# Shaping a nanobody against LolA

Our target is LolA from Alphaproteobacteria, a carrier protein that ferries lipoproteins across the periplasm to the outer membrane. The site we are looking at is made mostly of loops, with some helix and strand, and it mixes charged side chains with hydrophobic ones.

Here is the target sequence: MLARERCSFKMRIFRTLSAPFRGMLAAGLISFLVPAQLAAQSADETKLIARAEQAITDLITLKAKFIQVSSDGSLGEGRVYFRRPHQLRLDYENPATLSIVTSSVWVYVDDKIDKFVQALPVSETPFVPLLSETVSFRSQDVKTSASFEDGIVSVRLDKDTGEGAGRLLLEFDANSWQLRRWVITDALGITTTVTLQNPVYGEKLANRLFKVPSYQN

And here is our starting binder, a nanobody of 121 residues: QVQLVESGGGLVQAGGSLRLSCAASGFTFSKAVVHWYRQAPGKEREWVAAINTGTGSTHYADSVKGRFTISRDNAKNTVYLQMNSLKPEDTAVYYCNVDVFSPGGPNKDYWGQGTQVTVSA

A model of the two together, with the target as the first chain:
């Protein structure tokens, strides 16, 4: 049985992964007939998005340390393991309270304190763009934008409502096109920033890292 | 059944070149990642390079980057390791390894028997 205090960090991640994004307050009718200008995606922005899709497609494996900071002040650290396609593992450490392991269909949240596993569909998470066999940052219910500043390419994916609503920001080094950071914004506006440290690419990762965790009841 | 056969090893002087081959069978070649590893006597096995056989994407260990090139020929189900500017430190048994993609489950992992590379001073 979950207790709120023992699941605080896990619930924030779970809420981010599955919480719907509430629509913004609709702009009131302005008395003038001039419509608001919609930002058109430039040719340069389209090229940045496509190159970022290619950078994720080009991943084979990634392992790194990570530092996590949430806008509510909570901190986390640990190790991330990514083996494309479909397989991501996050191990939270110091203390070891939580692991997240994915398959092609499921995200498994392993509560190491209470020793139980929750599962939710990958399709309800912000991780779909990183995990899918075919990488696309564009879909019917996702607004995508990109920018380049100070050697960093940022790609933002906004999903309006429904399953997996929220915002994902991906940051790439513009020279190497290595993924450096991601930011998830949940429906309550709480951001969680994960920064990769000392990334290692291409090495084989052990299958045991991606085993579905289980506990006896 | 999955088979991986390495070939192309031998004795070469420092500064020389060799091309290793990893001939593969028994799985869908384009749905895998192939790695090269090496193991020198008395040392732990060391990762060298990787290629995704479907996308063609590659990665290299820092110790070989710029000198070694991994490539594939999907028509022949073969992965190559072109090794240039060889050093005595490159002396090892070279192994190919494959991670075969498995829908809905963990990848299946297979190793070849290895091929000896010896680089003399």
């Amino acid at each position: 049985m979950l207790a709120r205090e023992r699941c605080s960090f896990k619930m924030r991640i779970f809420r981010t992964l599955s919480a719907p994004f509430r629509g913004m307050l609709a702009a009131g009718l302005i008395s003038f007939l001039v419509p608001a200008q919609l930002a058109a995606q430039s040719a340069d922005e389209t090229k940045l998005i496509a190159r970022a899709e290619q950078a994720i497609t080009d991943l084979i494996t990634l392992k790194a340390k990570f530092i996590q900071v949430s806008s509510d002040g909570s901190l986390g650290e640990g190790r991330v393991y990514f083996r494309r396609p479909h397989q991501l593992r996050l191990d939270y450490e110091n203390p070891a309270t939580l692991s997240i392991v994915t398959s092609s269909v499921w995200v498994y949240v392993d509560d190491k304190i209470d020793k139980f596993v929750q599962a939710l569909p990958v399709s309800e998470t912000p991780f779909v763009p990183l995990l899918s066999e075919t990488v696309s940052f564009r879909s019917q219910d996702v607004k995508t934008s990109a920018s380049f500043e100070d050697g960093i390419v940022s790609v933002r994916l906004d999903k309006d409502t429904g399953e997996g609503a929220g915002r994902l920001l991906l940051e790439f080094d513009a020279n190497s096109w290595q993924l450096r950071r991601w930011v998830i914004t949940d429906a309550l506006g709480i951001t969680t920033t994960v920064t990769l440290q000392n990334p290692v690419y291409g090495e084989k990762l052990a299958n045991r890292l991606f085993k579905v965790p289980s506990y006896q009841n | 059944q999955v088979q991986l056969v390495e070939s192309g090893g031998g004795l070469v002087q420092a500064g020389g070149s060799l091309r290793l081959s990893c001939a593969a069978s028994g799985f869908t070649f384009s749905k895998a990642v192939v790695h090269w590893y090496r193991q020198a006597p008395g040392k732990e096995r060391e990762w060298v390079a990787a290629i995704n056989t479907g996308t063609g994407s590659t990665h290299y260990a820092d110790s070989v980057k710029g000198r070694f090139t991994i490539s594939r020929d999907n028509a022949k189900n073969t992965v190559y390791l072109q090794m240039n500017s060889l050093k005595p430190e490159d002396t090892a048994v070279y192994y190919c390894n494959v991670d075969v993609f498995s829908p809905g489950g963990p990848n299946k992992d297979y190793w070849g028997q290895g091929t000896q590379v010896t680089v003399s001073a």

Every structure and outcome you will meet is a computed prediction, with no experiment behind it. Residues are numbered sequentially along each chain, not by an antibody scheme.

At the start, the binder's CDR1 and CDR2 settle around target Ile60 and Asp58, while CDR3 reaches target Arg83, Pro85 and Asn207. Target Lys204 lies among aromatic and polar binder side chains. We compare each candidate with the best design so far, which we call the template.

## p.Ala50Leu and p.Asp109Pro

For binding to the target, p.Ala50Leu with p.Asp109Pro is predicted to be very harmful. In the template, CDR2 Ala50 just grazes target Ile60 and Gly202, and CDR3 Asp109 forms a salt bridge with target Lys204. The candidate cannot be placed reliably on LolA. Proline removes a charge and leucine may crowd its neighbours, but we cannot separate their effects, and we keep neither.

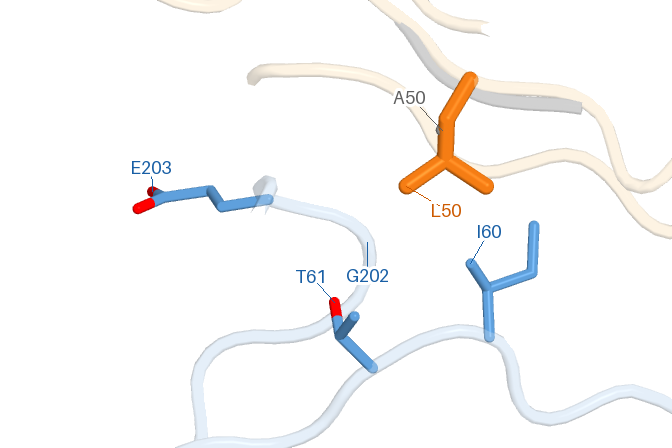
Here p.Ala50Leu is overlaid on the template's pose, with the old side chain gray, the new one orange, and target Ile60, Thr61, Gly202 and Glu203 blue. The close-ups each come from a single predicted structure, whose polar contacts are dashed; the discussion ignores those that don't recur across predictions.

## p.Lys31His and p.Asp99Tyr

When you put p.Lys31His and p.Asp99Tyr into the binder, predicted affinity falls sharply. Both original residues make salt bridges, CDR1 Lys31 with target Glu133 and CDR3 Asp99 with target Lys204. No trustworthy arrangement emerges for this candidate, so lost charge pairing is only a plausible explanation. The template stays.

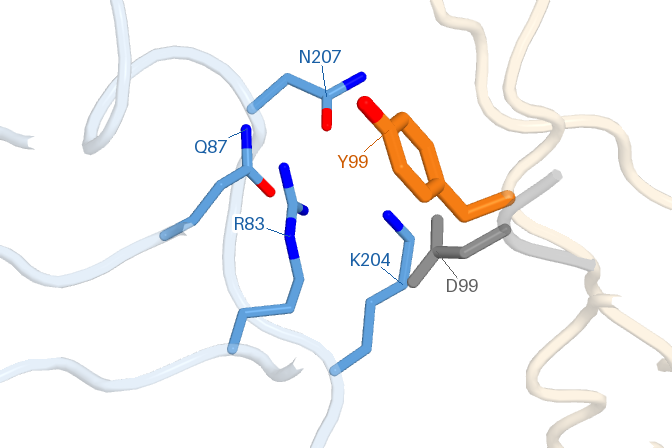
The p.Asp99Tyr substitution is overlaid on the template's pose near target Arg83, Gln87, Lys204 and Asn207.

## p.Gly104Leu

Note that p.Gly104Leu is expected to strengthen the complex. This CDR3 glycine only brushes the target's Ser104, whereas leucine rests against target Val105. Binder Pro106 also gains contact with target Lys211, and binder Asp109 a hydrogen bond to target Asn207. The benefit could come from hydrophobic contact or from a resettled loop. This candidate becomes the template.

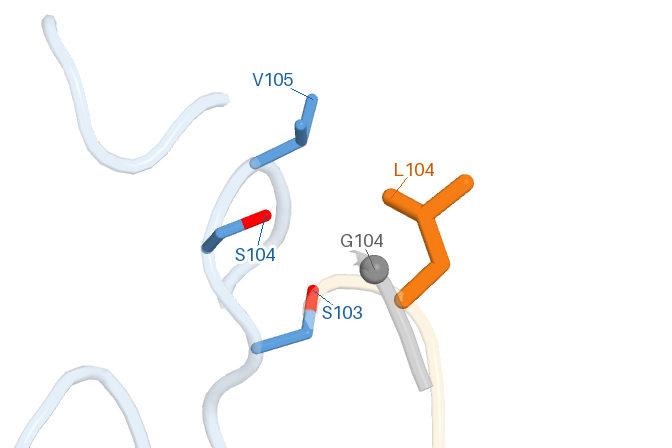
We see p.Gly104Leu beside target Ser103, Ser104 and Val105.

## p.Asn97Tyr, p.Gly105Ile and p.Asn107Arg

For binding, the combination of p.Asn97Tyr, p.Gly105Ile and p.Asn107Arg is computed to be very harmful. In the template's CDR3, Asn97 touches target Lys204, Gly105 makes a backbone hydrogen bond to target Gln87, and Asn107 meets target Arg83 and Asn207. The candidate finds no dependable position on the target. Added bulk may be responsible, or the positive charge introduced near target Arg83. We drop all three.

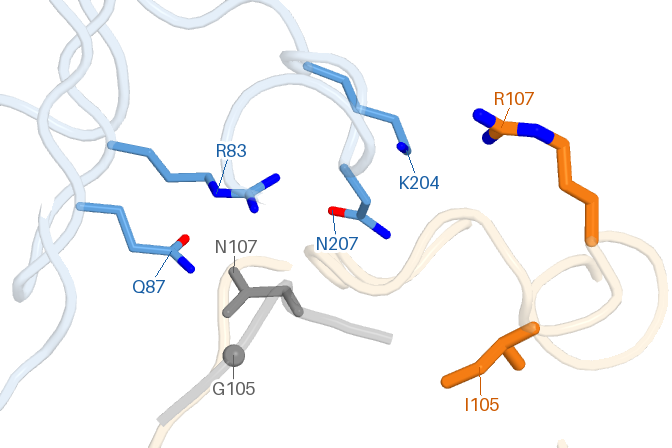
Both p.Gly105Ile and p.Asn107Arg are overlaid on the template's pose, with target Arg83, Gln87, Lys204 and Asn207.

## p.Asn97Met

When you put in p.Asn97Met alone, modelled affinity falls. Both side chains lie against target Lys204, so the contacts do not explain the loss. Perhaps a compact polar amide suits the lysine's surroundings better than a larger, greasier group. We keep asparagine.

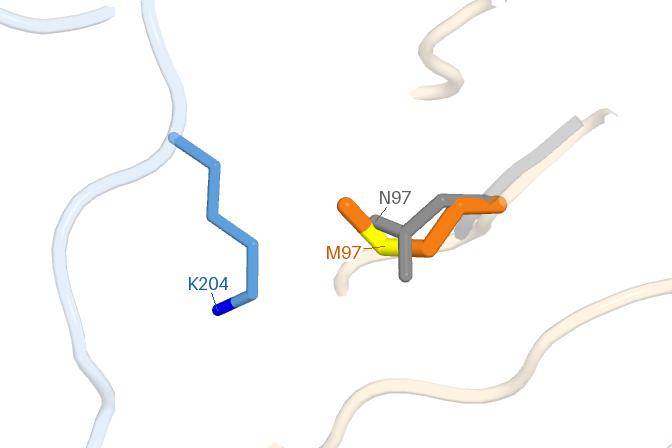
Here is p.Asn97Met next to target Lys204.

## p.Asp99Glu

Note that p.Asp99Glu is expected to leave the complex about as strong as before. In the current template, binder Asp99 pairs with target Arg83. The longer glutamate preserves that salt bridge and also touches target Lys204. Meanwhile, binder Pro106 loses target Lys211, and binder Asp109 loses its packing against target Lys204 and its hydrogen bond to Asn207. Gains and losses may cancel, and the template stays.

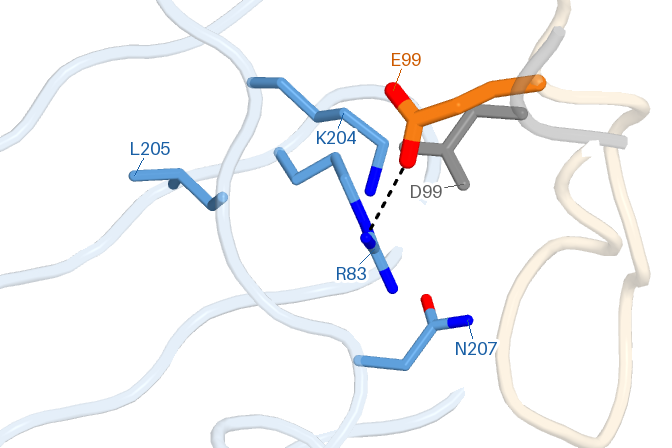
The p.Asp99Glu substitution appears with target Arg83, Lys204, Leu205 and Asn207.

## p.His35Tyr and p.Gly105Ala

For binding to the target, p.His35Tyr with p.Gly105Ala is predicted to be beneficial. CDR1 Tyr35 lies against target Glu203 and Lys204, as histidine does, and CDR3 Ala105 retains the backbone hydrogen bond to target Gln87. Unchanged partners leave the reason open: the larger ring may fit more snugly, or alanine may steady the loop. We carry both forward.

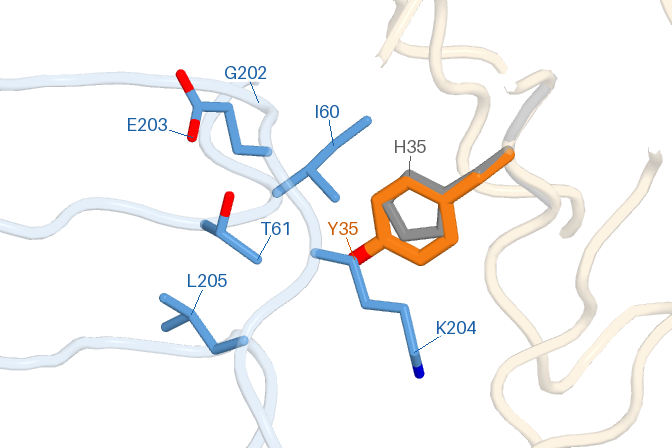
We see p.His35Tyr among target Ile60, Gly202, Glu203 and Lys204.

## p.Leu104Ser, p.Ala105Gly and p.Pro106Leu

When you put p.Leu104Ser, p.Ala105Gly and p.Pro106Leu into CDR3, predicted affinity rises. Yet contacts disappear. Binder residue 104 leaves target Val105, and residue 105 loses its hydrogen bond to target Gln87. Binder Pro103 gives up a backbone-to-backbone bond with target Ser104, and binder Asp109 loses packing with target Lys204 and its bond to Asn207.

Binder Leu106 keeps proline's partners, target Asn207, Phe210 and Lys211. It may fit them better, though this candidate alone cannot assign credit. All three substitutions enter the template.

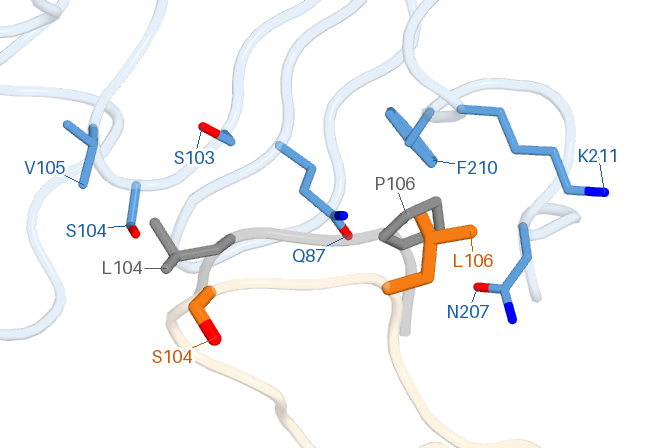
Here are p.Pro106Leu and p.Leu104Ser with target Gln87, Ser104, Val105, Asn207, Phe210 and Lys211.

## p.Val33Leu, p.Ser57Asn and p.His59Tyr

Together, p.Val33Leu, p.Ser57Asn and p.His59Tyr are expected to weaken the complex greatly. CDR1 Leu33 keeps target Ile60 and adds Arg83. In CDR2, Asn57 bonds to the backbone of target Asp58 instead of its side chain, while Tyr59 keeps histidine's packing but loses its bond to that backbone. Binder Tyr35, Ala50 and Asn52 all gain contacts, but disturbed hydrogen bonding around target Asp58 may outweigh them. We keep the template.

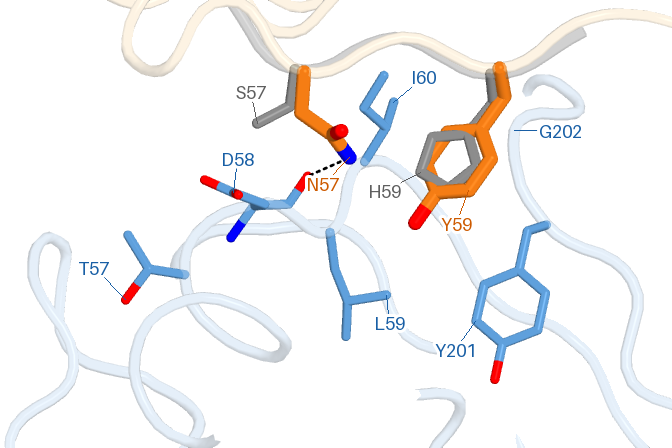
Both p.His59Tyr and p.Ser57Asn appear near target Asp58, Ile60, Tyr201 and Gly202.

## p.Tyr35His, p.Ser57Thr and p.Ser104Gly

For binding, p.Tyr35His with p.Ser57Thr and p.Ser104Gly is modelled as very harmful. Binder His35 touches target Lys204 but no longer Glu203, Thr57 preserves the bond to target Asp58, and Gly104 has no stable partner. Elsewhere, binder Trp47 loses its bond to target Gly202, Thr55 its contact with target Thr57, and Asp99 its salt bridge with target Arg83. This fits a preference for tyrosine at 35 without proving it. None goes forward.

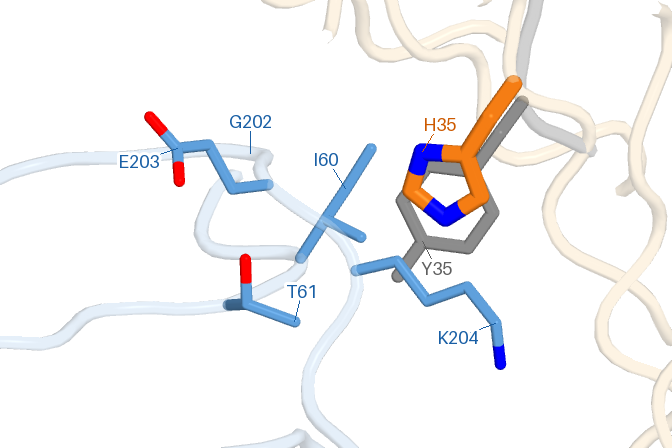
We see p.Tyr35His beside target Ile60, Gly202, Glu203 and Lys204.

## p.Pro103Ala

When you put p.Pro103Ala into the binder, computed affinity roughly holds. This CDR3 position hydrogen-bonds to target Ser104 through its backbone, and alanine does the same, which suggests that the ring matters little. With no clear gain, proline stays.

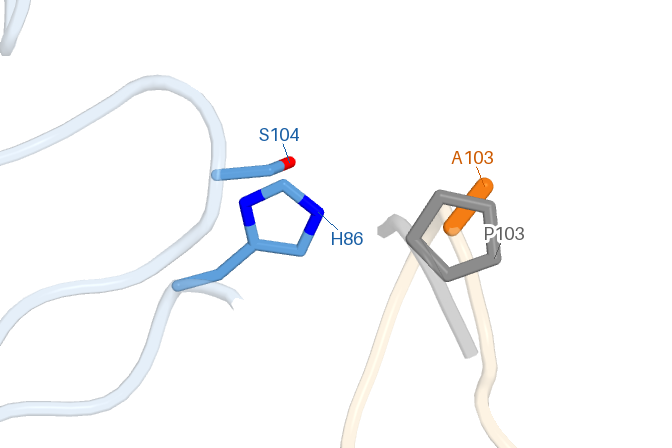
Here is p.Pro103Ala with target His86 and Ser104.

## p.Asn52His, p.Phe101Pro and p.Asn107Tyr

Note that p.Asn52His, p.Phe101Pro and p.Asn107Tyr together are expected to weaken the complex. CDR2 His52 still meets target Ile60, and CDR3 Tyr107 still meets target Arg83 and Asn207. Binder Pro101, however, loses phenylalanine's contact with target Pro85. Aromatic rings stack well against proline, so that loss may matter. Other contacts shift too, including a broken salt bridge between binder Asp99 and target Arg83, so the cause is uncertain. The template stands.

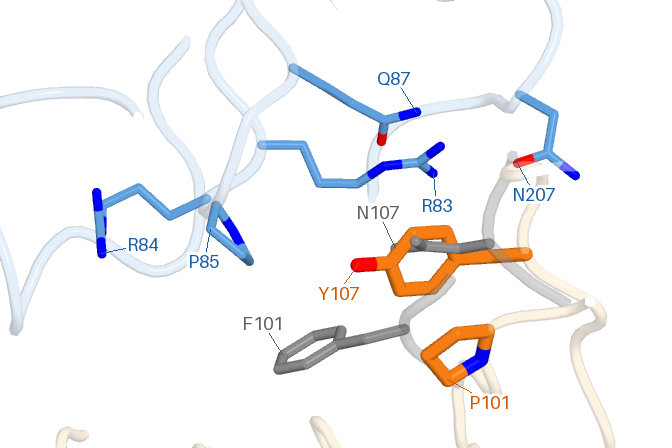
Both p.Asn107Tyr and p.Phe101Pro are shown with target Arg83, Pro85, Gln87 and Asn207.

## p.Ser57Asp

For binding to the target, p.Ser57Asp is predicted to be very harmful. The binder's serine hydrogen-bonds to target Asp58, whereas aspartate puts a negative charge beside another. Binder Thr55, Asp99 and Phe101 also lose contacts with target Thr57, Arg83 and Pro85, respectively. Repulsion probably contributes, although it cannot explain the candidates carrying neutral asparagine or threonine here alongside other substitutions. Serine stays.

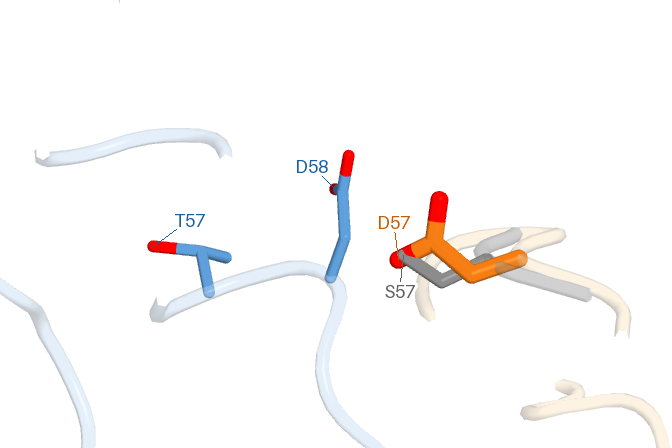
We see p.Ser57Asp beside target Thr57 and Asp58.

## p.Leu106Pro

When you put p.Leu106Pro into the binder, predicted affinity falls. Leucine covers target Asn207, Phe210 and Lys211, while proline now reaches only Lys211. Binder Asp109 regains packing against target Lys204, apparently without compensating. This reversal isolates position 106 and supports the idea that leucine's hydrophobic reach is useful. We retain it.

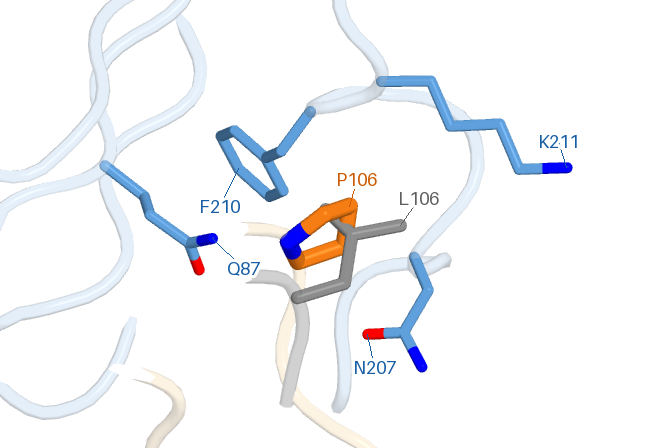
The p.Leu106Pro substitution appears with target Gln87, Asn207, Phe210 and Lys211.

## p.Ile51Phe, p.Asn52Trp and p.Asn97Asp

Note that combining p.Ile51Phe, p.Asn52Trp and p.Asn97Asp is expected to weaken the complex greatly. In CDR2, residue 51 still only skims target Ile60, while Trp52 extends from Ile60 to target Arg84 and Pro85. Binder Asp97 gains a salt bridge to target Lys204, but binder Asp99 loses its own, and framework Tyr37 leaves that lysine. The new contacts may come at the expense of better ones. We keep the template.

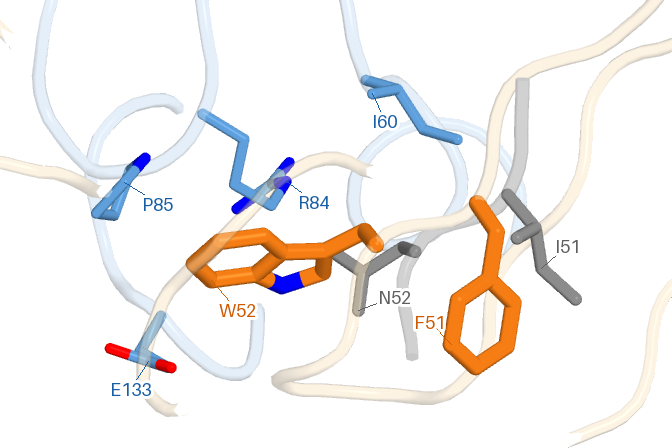
Here are p.Asn52Trp and p.Ile51Phe with target Ile60, Arg84, Pro85 and Glu133.

## The resulting design and what LolA asks of a binder

Our best design has this sequence: QVQLVESGGGLVQAGGSLRLSCAASGFTFSKAVVYWYRQAPGKEREWVAAINTGTGSTHYADSVKGRFTISRDNAKNTVYLQMNSLKPEDTAVYYCNVDVFSPSGLNKDYWGQGTQVTVSA

Its net substitutions are p.His35Tyr, p.Gly104Ser and p.Pro106Leu. It is predicted to bind far better than the start, and its interface is modelled with confidence.

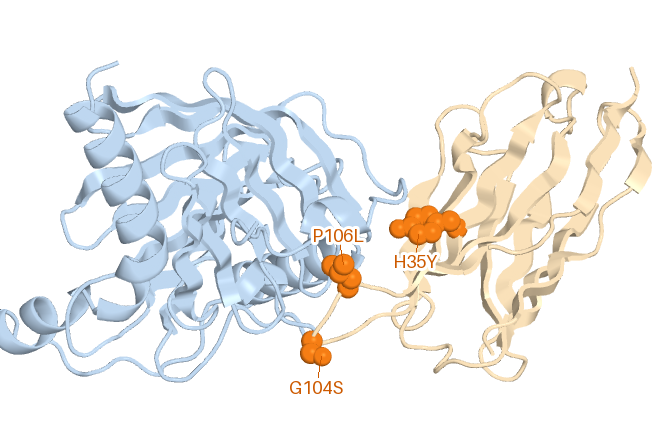
The whole final complex shows LolA in pale blue and the nanobody in pale orange, with side chains that differ from the start as orange spheres.

So what do the predictions favor? Single substitutions give the clearest guidance: hydrophobic leucine at binder position 106 against target Phe210, a small hydrogen-bonding serine at 57 facing target Asp58, and compact, neutral asparagine at 97 beside target Lys204.

With less direct support, they favor surrounding that lysine with the binder's aromatic Tyr35, Tyr37 and Trp111 and acidic Asp99 and Asp109. They also favor keeping binder Phe101 against target Pro85, binder Lys31 opposite target Glu133, and binder Val33, Asn52 and His59 around target Ile60. Binder position 103 tolerates alanine, and 99 tolerates glutamate.

The predictions discourage an acid beside target Asp58, and combinations that strip out salt bridges or add bulk around target Ile60, even when that bulk brings new contacts.